User: The target is the nitrogen fixation protein NifU-related protein.

Target sequence: MSEKEIYSELILDLYRNPVNFGSLGKADISVEGGNPLCGDEVKFELRVSKGKIEEIMFSGHGCAISRAAESLLTEMVKGKTLHEVEKLTEKDMFGLLGNVIQTRVKCALLGLVVLKEGIRAYGKNPERKAVVTGIRI

Starting minibinder sequence: DLLELARAGADYLLRELPPRLRGRFGKAIRDAYRELRERPPTRADLREFVRRIRRIAAELREAGPNDPRVFRIEQAMRRFAIRFLLALLAEQ

In silico complex, binder last:
């Protein structure tokens, strides 16, 4: 099978059956944001240990690209340091998702923007849990 | 090294299978890895490995839909398949 077929199957599968979808019981970082133009929303909850993401879950609602991107992002960042995640770029997300049509770029990037803002807030006050809401892209 | 990732993933999944399911599902996982290793794998072989792992996960879920250990390992298999596919796509 071609790479296009595998990619389309992966996105559809992750839309219907996301991985890392749900809520953590206790989280060191809780961050929520959305895209007001299309109504996509995402919330991430992370448990951090020794500067690394030990567990991560996401919830919310959105289009197929948004949901698939959030599944892939959460799976990719498990075990990474917060610093490594802060360095992720748009190119990294497009590499994760393959070809993203221009009208879907915001869907593809919502999760990355929201996640990085939560991590940034945690860095400002690492002695306490970070709770960030209302991020809009 | 995709072959090392496949070996490590298969070994982990085999250790995590509930004992009652290790026969049929353990054989399926071992067979998938063995076939990947029979010769230097092409990208098509690597994509087929991903599909086989995903199929095994679906069959496992059907075999024990209300067993939390089955749910846990089924989810681990899906995450492994995702990690492997991501590694494959990153190699170009």
């Amino acid at each position: 099978m071609s790479e296009k077929e595998i990619y389309s199957e992966l996105i559809l599968d992750l839309y219907r059956n996301p991985v890392n979808f749900g809520s953590l019981g206790k989280a060191d970082i809780s961050v929520e944001g959305g895209n007001p133009l299309c109504g996509d929303e995402v919330k991430f909850e992370l448990r951090v240990s020794k500067g690394k993401i030990e567990e991560i879950m996401f919830s919310g609602h959105g289009c197929a690209i948004s949901r698939a991107a959030e599944s892939l992002l959460t799976e990719m960042v498990k075990g990474k340091t917060l610093h490594e995640v802060e360095k992720l770029t748009e190119k990294d997300m497009f590499g994760l998702l393959g070809n993203v049509i221009q009208t879907r770029v915001k869907c593809a990037l919502l999760g990355l923007v929201v996640l990085k803002e939560g991590i940034r807030a945690y860095g400002k006050n690492p002695e306490r849990k970070a709770v960030v809401t209302g991020i809009r892209i | 090294d995709l072959l090392e990732l496949a070996r490590a993933g298969a070994d982990y999944l085999l250790r995590e299978l509930p004992p009652r399911l290790r026969g049929r599902f353990g054989k399926a996982i071992r067979d998938a890895y063995r076939e990947l290793r029979e010769r230097p794998p092409t990208r098509a072989d690597l994509r087929e490995f991903v599909r086989r792992i995903r199929r095994i996960a679906a069959e496992l879920r059907e075999a024990g839909p209300n067993d939390p250990r089955v749910f846990r390992i089924e989810q681990a298999m899906r995450r492994f398949a995702i990690r492997f596919l991501l590694a494959l796509l990153a190699e170009q």

Expert: All structures and binding effects discussed here are computed, and it would take experiments to confirm them.

User: What is the expected affinity change if the first trial takes the binder's arginine 47 to tyrosine, arginine 79 to isoleucine and arginine 83 to histidine?

Expert: None to speak of, so the starting design remains the running best. Binder position 47 trades a hydrogen bond to the target's Met1 backbone for bonds to its Glu3 and Tyr7. Ile79 removes a positive charge near target Lys78 but loses most of the packing, while His83 hydrogen-bonds to target Glu75 without the former salt bridge. Gains and losses may cancel.

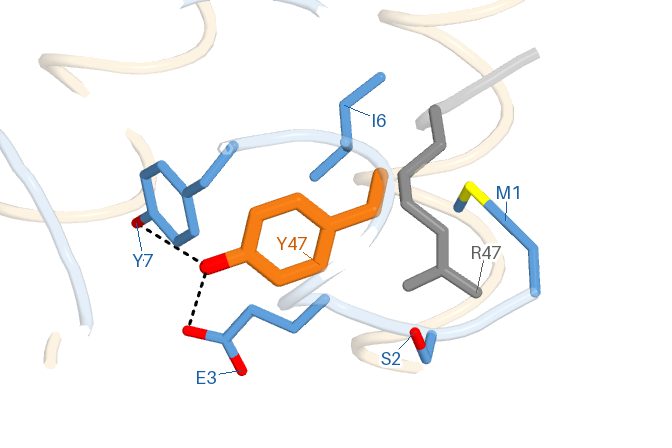
Arginine 47 to tyrosine, with the old side chain gray, the new one orange, and target residues including Met1, Glu3 and Tyr7 blue. These views use one predicted model apiece and draw its polar contacts as dashes; the text counts only contacts that most of the models share.

User: Does changing arginine 54 to lysine, arginine 78 to tryptophan and isoleucine 82 to leucine strengthen or weaken the complex?

Expert: It is predicted to weaken it. In the running best, both arginines form salt bridges with target Asp13, and Ile82 rests against target Leu14, Val19 and Glu75. Tryptophan cannot replace a positive charge, but the variant has no reliable pose, and no single substitution can be blamed.

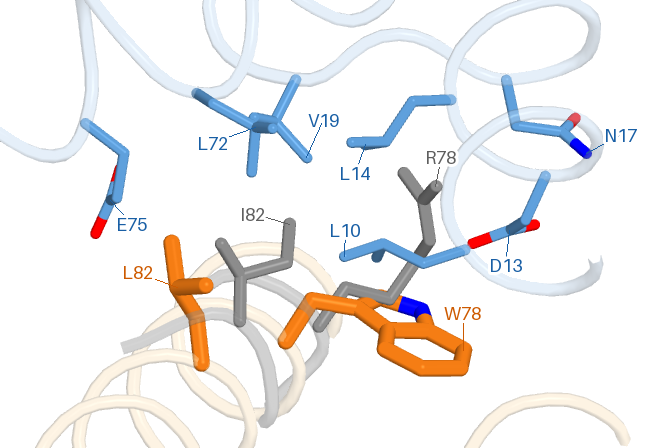
Isoleucine 82 to leucine and arginine 78 to tryptophan, overlaid on the earlier pose near target Asp13, Leu14 and Val19.

User: What happens to binding with arginine 51 to lysine, arginine 78 to alanine and arginine 83 to glutamate?

Expert: It is predicted to go down. Binder Arg51 originally lies against target Met1 and Ile6, while the other two arginines pair with target Asp13 and Glu75. The new contacts are uncertain, though removing one charge and reversing another plausibly suits these acidic partners poorly.

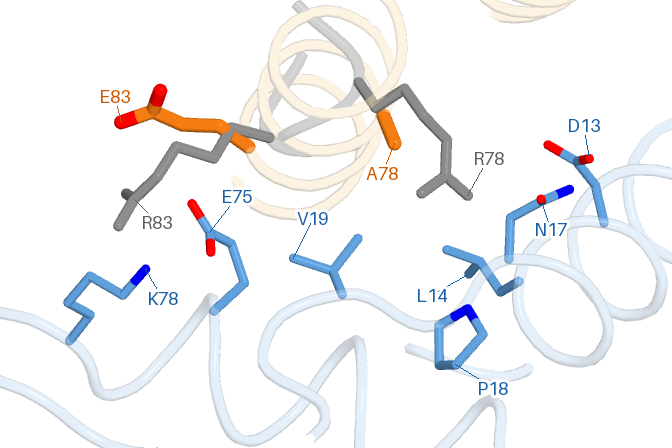
Arginine 78 to alanine and arginine 83 to glutamate, with target Asp13, Asn17 and Glu75.

User: Is binding enhanced by leucine 89 to valine?

Expert: No, modelled binding is essentially unaltered, and the substitution is not kept. Leucine touches target Tyr7, whereas the shorter valine touches target Gly95. One small nonpolar contact seems to serve about as well as the other.

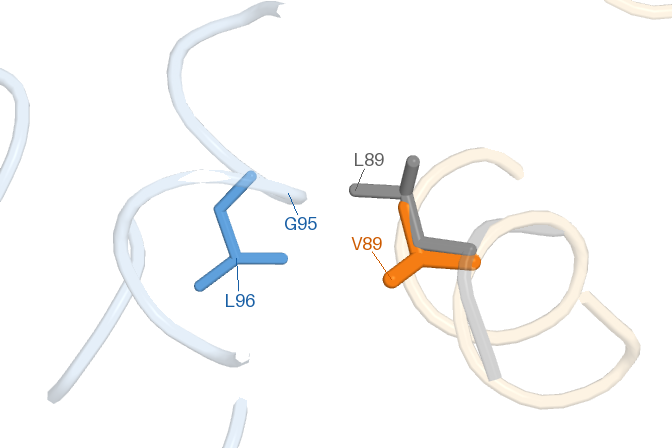
Leucine 89 to valine near target Gly95 and Leu96, with the old binder overlaid on the new pose.

User: Do arginine 47 to histidine, arginine 51 to asparagine and arginine 83 to tryptophan improve recognition of the target?

Expert: No, predicted recognition worsens. The first two arginines contact target Met1 and Ile6, and the third pairs with target Glu75. Shorter side chains may not reach, and tryptophan cannot form a salt bridge, but without a dependable pose these remain possibilities.

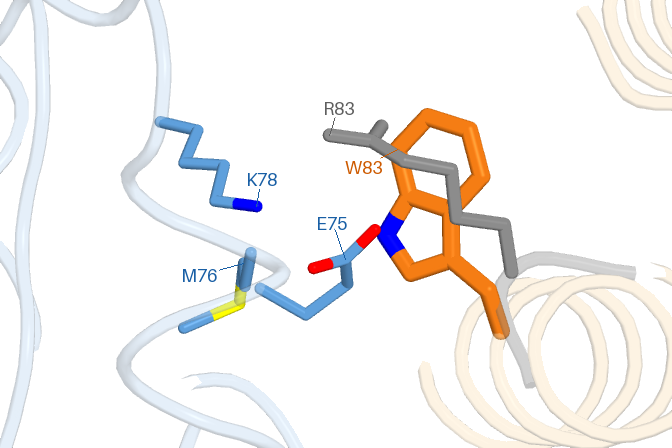
Arginine 83 to tryptophan, with target Glu75, Met76 and Lys78.

User: Does combining arginine 54 to tyrosine, arginine 78 to valine and leucine 85 to glutamate weaken binding?

Expert: Yes, it is expected to. Both positive partners of target Asp13 disappear, and a charge replaces the leucine nestled against target Ile6 and Leu10. Burying a carboxylate is generally costly, although this variant's placement is too uncertain to show whether that happens.

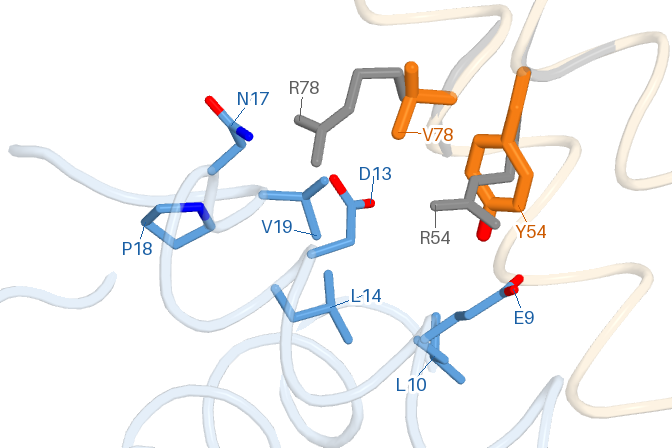
Arginine 78 to valine and arginine 54 to tyrosine, overlaid on the earlier pose near target Leu10, Asp13 and Asn17.

User: What affinity change is expected from arginine 83 to glutamine alone?

Expert: A predicted decrease. The arginine holds target Glu75 through a salt bridge, a backbone hydrogen bond and packing. Glutamine can donate hydrogen bonds but is neutral, and no convincing complex emerges. This suggests that arginine's charge or reach matters in the starting design.

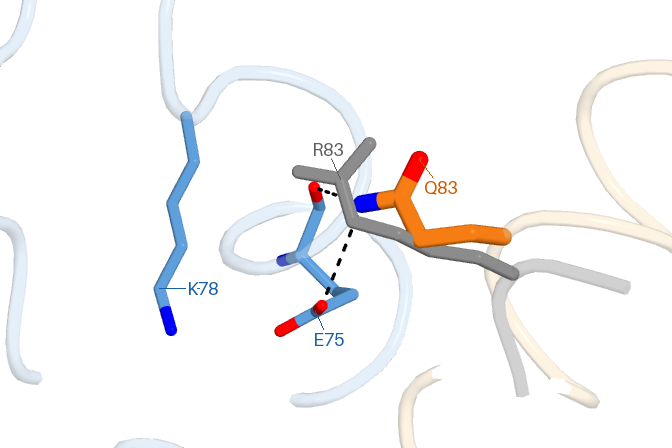
Arginine 83 to glutamine, with target Glu75 and Lys78.

User: Does arginine 83 to histidine, by itself, strengthen or weaken the complex?

Expert: It weakens the predicted complex and leaves its geometry unresolved. Histidine is shorter and mostly neutral, so it is probably a poorer partner for target Glu75. The same substitution is tolerated in the first trial, which suggests that the accompanying changes at binder positions 47 and 79 compensate there.

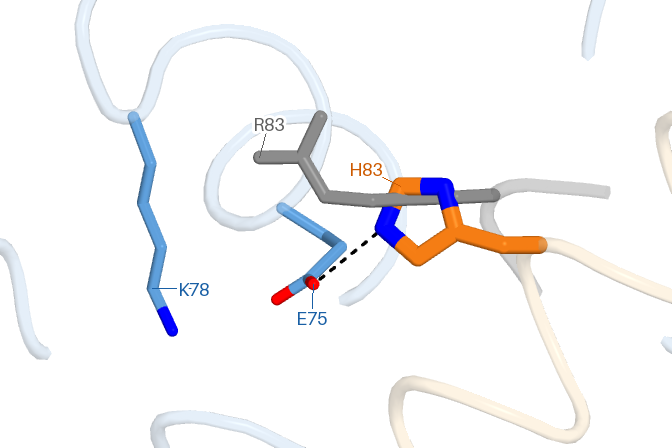
Arginine 83 to histidine, with target Glu75 and Lys78.

User: What happens to binding with arginine 54 to asparagine, arginine 78 to glutamate and isoleucine 82 to phenylalanine?

Expert: It is expected to fall. Target Asp13 loses both arginine partners and might repel the new glutamate, while phenylalanine could crowd the space beside target Leu14 and Val19. There is no trustworthy pose to distinguish these explanations.

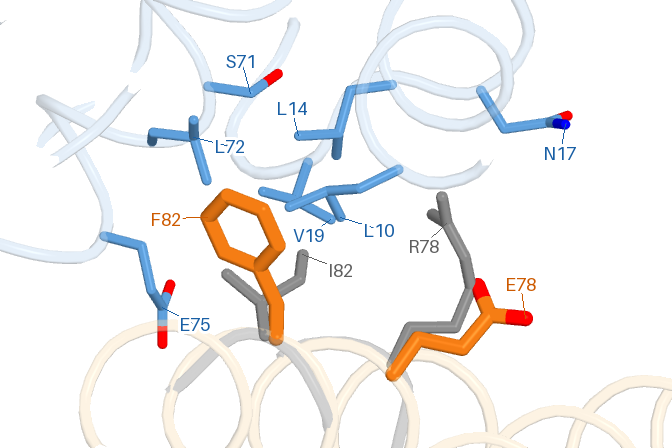
Isoleucine 82 to phenylalanine and arginine 78 to glutamate, overlaid on the earlier pose near target Leu14, Val19 and Leu72.

User: Is binding enhanced by arginine 79 to glutamate, arginine 83 to tyrosine and leucine 89 to glutamate?

Expert: No, computed binding is diminished, and the new contacts are unclear. Reversing the charge at binder position 79 could relieve repulsion from target Lys78. However, the variant also gives up the salt bridge to target Glu75 and the leucine against target Tyr7, which may outweigh any benefit.

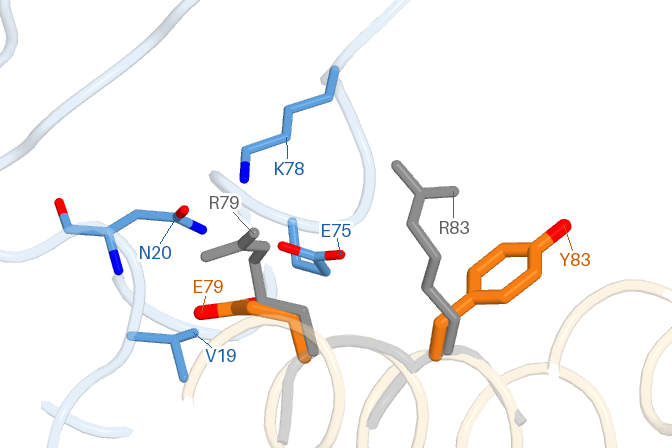
Arginine 83 to tyrosine and arginine 79 to glutamate, overlaid on the earlier pose near target Val19, Glu75 and Lys78.

User: Do arginine 51 to lysine, arginine 78 to glutamine and leucine 89 to glycine confer better recognition?

Expert: No, recognition is predicted to worsen, with no settled binding mode. Lysine preserves its position's charge, but glutamine cannot keep the salt bridge to target Asp13. Glycine removes the side chain touching target Tyr7 and may also loosen the binder's fourth helix.

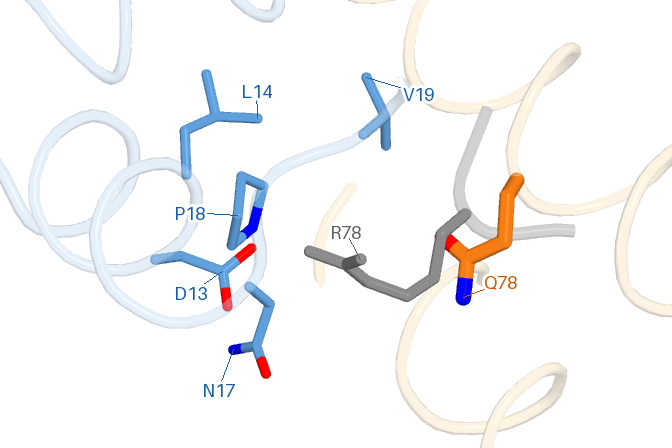
Arginine 78 to glutamine, with target Asp13, Asn17 and Val19.

User: Does changing arginine 78 to methionine, arginine 79 to isoleucine and isoleucine 82 to tyrosine weaken binding?

Expert: Yes, according to the prediction. Methionine offers length without the charge that pairs with target Asp13, and tyrosine may be too bulky beside target Leu14 and Val19. Binder Ile79 also appears in the neutral first trial, making the other two likelier causes, but no firm pose confirms this.

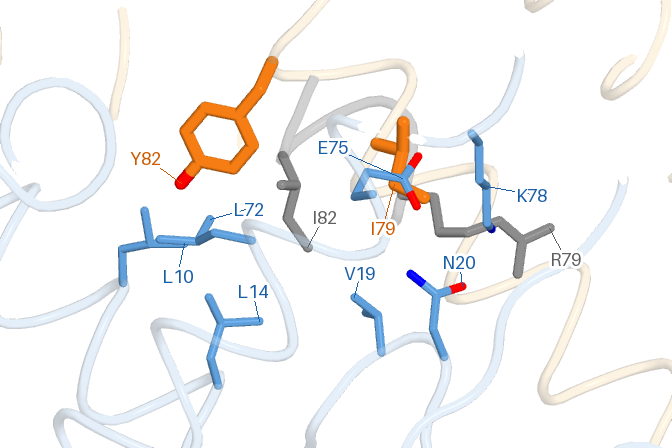
Isoleucine 82 to tyrosine and arginine 79 to isoleucine, overlaid on the earlier pose near target Leu14, Val19 and Glu75.

User: What is the expected affinity change for leucine 86 to alanine?

Expert: A computed decrease. The leucine meets target Leu96, and with alanine the binder cannot be placed reliably. Since this is the only substitution, it suggests that the position needs more hydrophobic bulk than a methyl group supplies.

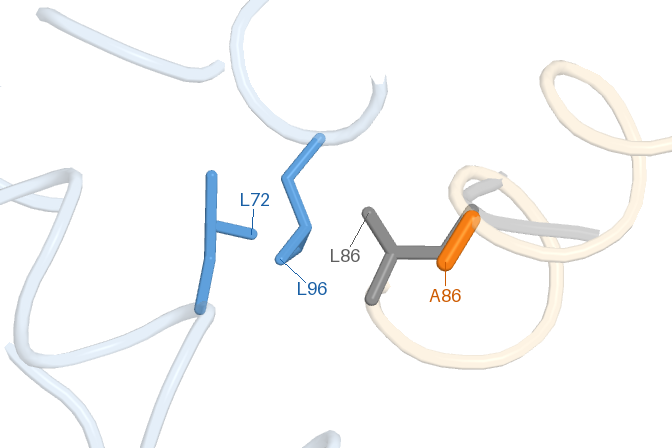
Leucine 86 to alanine, overlaid on the earlier pose near target Leu72 and Leu96.

User: Does arginine 43 to threonine strengthen or weaken the complex?

Expert: Neither, as modelled, so it is not kept. The salt bridge from position 43 to target Glu3 disappears, but binder Arg47 takes over that pairing, which may cushion the loss. Binder Arg83 also loses its hydrogen bond to the target's Glu75 backbone.

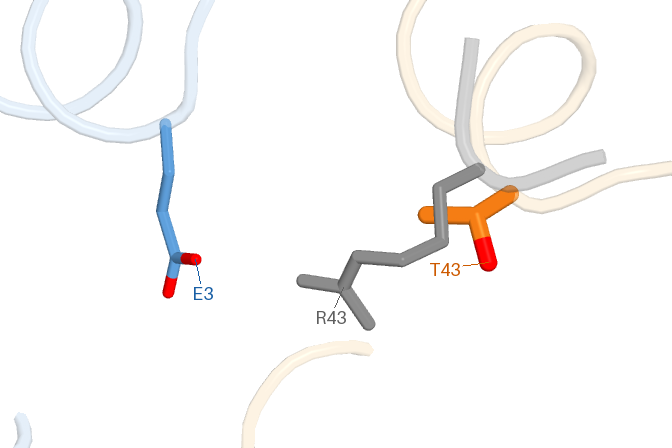
Arginine 43 to threonine, with target Glu3.

User: What happens to binding with arginine 47 to asparagine, arginine 78 to serine and arginine 79 to tyrosine?

Expert: It is predicted to drop, leaving the starting design as the running best. Asparagine may fall short of the target's Met1 backbone, serine cannot form the salt bridge to its Asp13, and tyrosine changes the shape facing its Val19 and Glu75. The pose is too doubtful to say which matters.

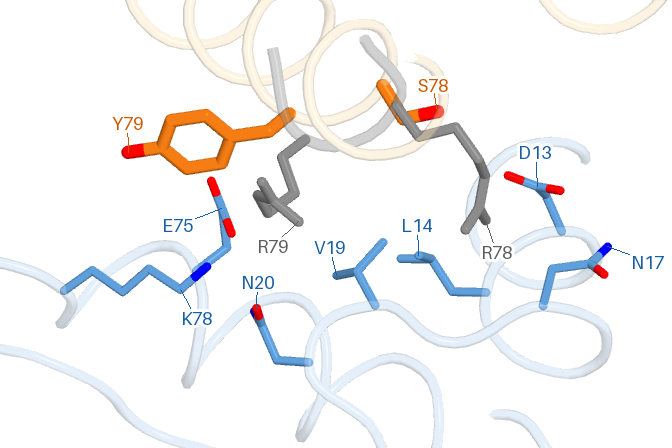
Arginine 79 to tyrosine and arginine 78 to serine, overlaid on the earlier pose near target Asp13, Val19 and Glu75.

User: Is binding enhanced by arginine 54 to phenylalanine?

Expert: Yes, predicted binding is greatly enhanced, and this becomes the running best. In place of a salt bridge to target Asp13, the ring on the binder's third helix lies across target Leu10, Asp13 and Leu14. Covering those leucines probably repays the lost charge, especially as binder Arg78 still pairs with the aspartate.

Elsewhere, binder Arg55 gains a salt bridge to target Glu9, and binder Gln75 hydrogen-bonds to the target's Pro18 backbone and touches its Val19. Binder Arg43 loses its bridge to target Glu3, Arg47 its contact with target Ile6, and Arg78 its hydrogen bond to target Asn17. The earlier variant with a similar ring, Tyr54, also alters binder positions 78 and 85, which may mask any benefit.

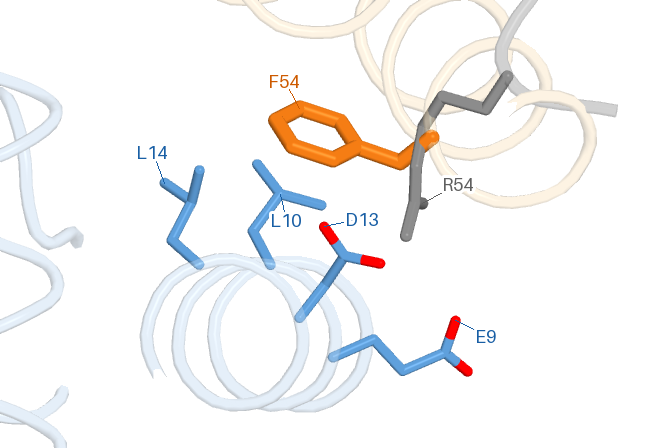
Arginine 54 to phenylalanine, with target Glu9, Leu10, Asp13 and Leu14.

User: On that background, do arginine 47 to leucine, arginine 78 to lysine and leucine 86 to isoleucine improve recognition?

Expert: Yes, predicted recognition improves, and all three join Phe54 in the running best. Leu47 keeps the contact with target Glu3 and adds target Tyr7. The binder's Lys78 preserves the salt bridge to target Asp13 and restores the hydrogen bond to the target's Asn17 backbone. Ile86, like the leucine it replaces, sits against target Met76 and Leu96.

Binder Arg43 and Arg61 also gain salt bridges to target Glu3 and Asp13, respectively, although binder Glu74 now brings a like charge near that aspartate. The improvement cannot be assigned to any one substitution.

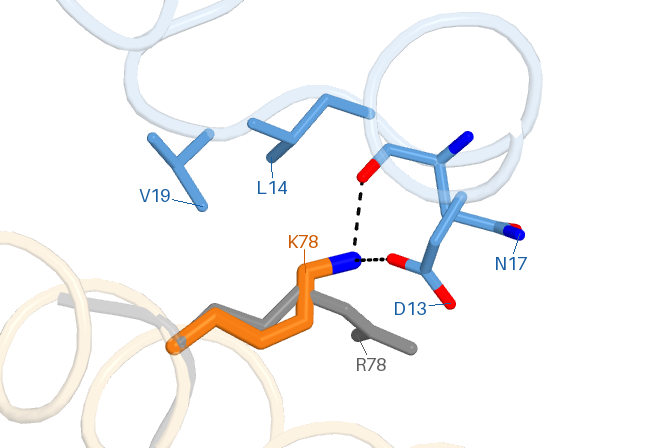
Arginine 78 to lysine, with target Asp13, Leu14, Asn17 and Val19.

User: Do glutamate 35 to aspartate, isoleucine 56 to valine and isoleucine 73 to alanine weaken binding?

Expert: No, computed binding looks unaffected, and the running best stands. These positions lie on the binder's second, third and fourth helices. None makes lasting contact with the target before or after, which probably explains why shortening them matters little.

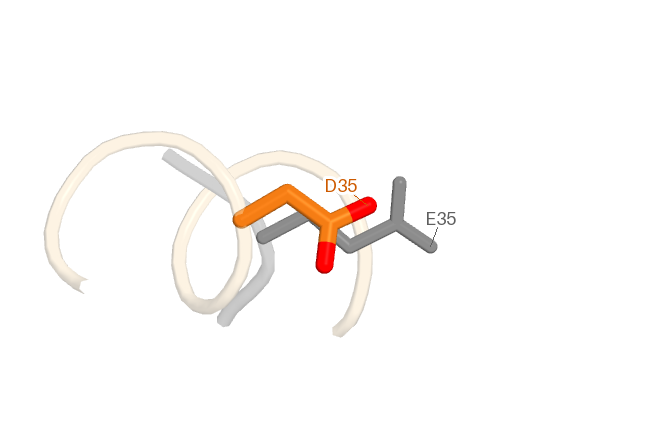
Glutamate 35 to aspartate, with no target residue close enough to draw.

User: Which design is best overall, and what does this target want from a binder?

Expert: The best carries arginine 47 to leucine, arginine 54 to phenylalanine, arginine 78 to lysine and leucine 86 to isoleucine. It is predicted to bind far better than the start, with a confidently modelled interface.

Final sequence: DLLELARAGADYLLRELPPRLRGRFGKAIRDAYRELRERPPTRADLLEFVRRIFRIAAELREAGPNDPRVFRIEQAMKRFAIRFLIALLAEQ

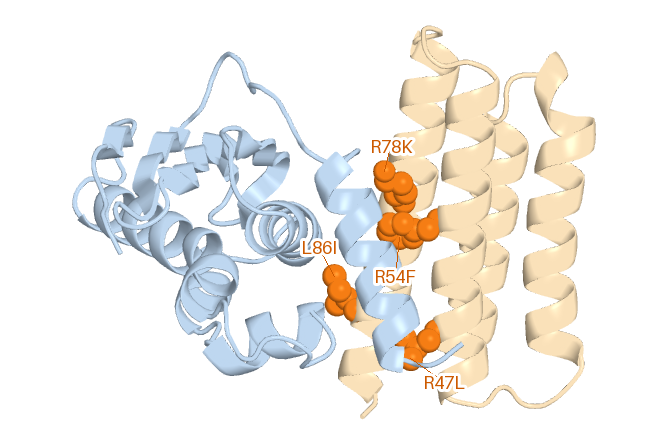
The final complex, with the target pale blue, the binder pale orange and side chains that differ from the start as orange spheres.

The predictions favor a hydrophobic face on the binder's third and fourth helices, bordered by positive charges. The clearest gain is phenylalanine at position 54, covering target Leu10 and Leu14. Aliphatic side chains extend that face: Leu47 and Leu85 meet target Tyr7, Ile82 meets target Leu14 and Leu72, and leucine or isoleucine at 86 meets target Met76 and Leu96.

Around it, they favor lysine or arginine at binder position 78 for target Asp13 and arginine at 83 for target Glu75, with binder Arg51 and Arg55 pairing with target Glu9. Binder positions 43 and 89 look more forgiving, accepting threonine and valine, respectively, in the starting design.

The predictions argue most directly against shrinking position 86 to alanine or replacing Arg83 alone with glutamine or histidine. Variants that remove the positive charge at 78, put an aromatic ring at 82 or place glutamate at 85 or 89 also fare worse, though those warnings rest only on combined substitutions.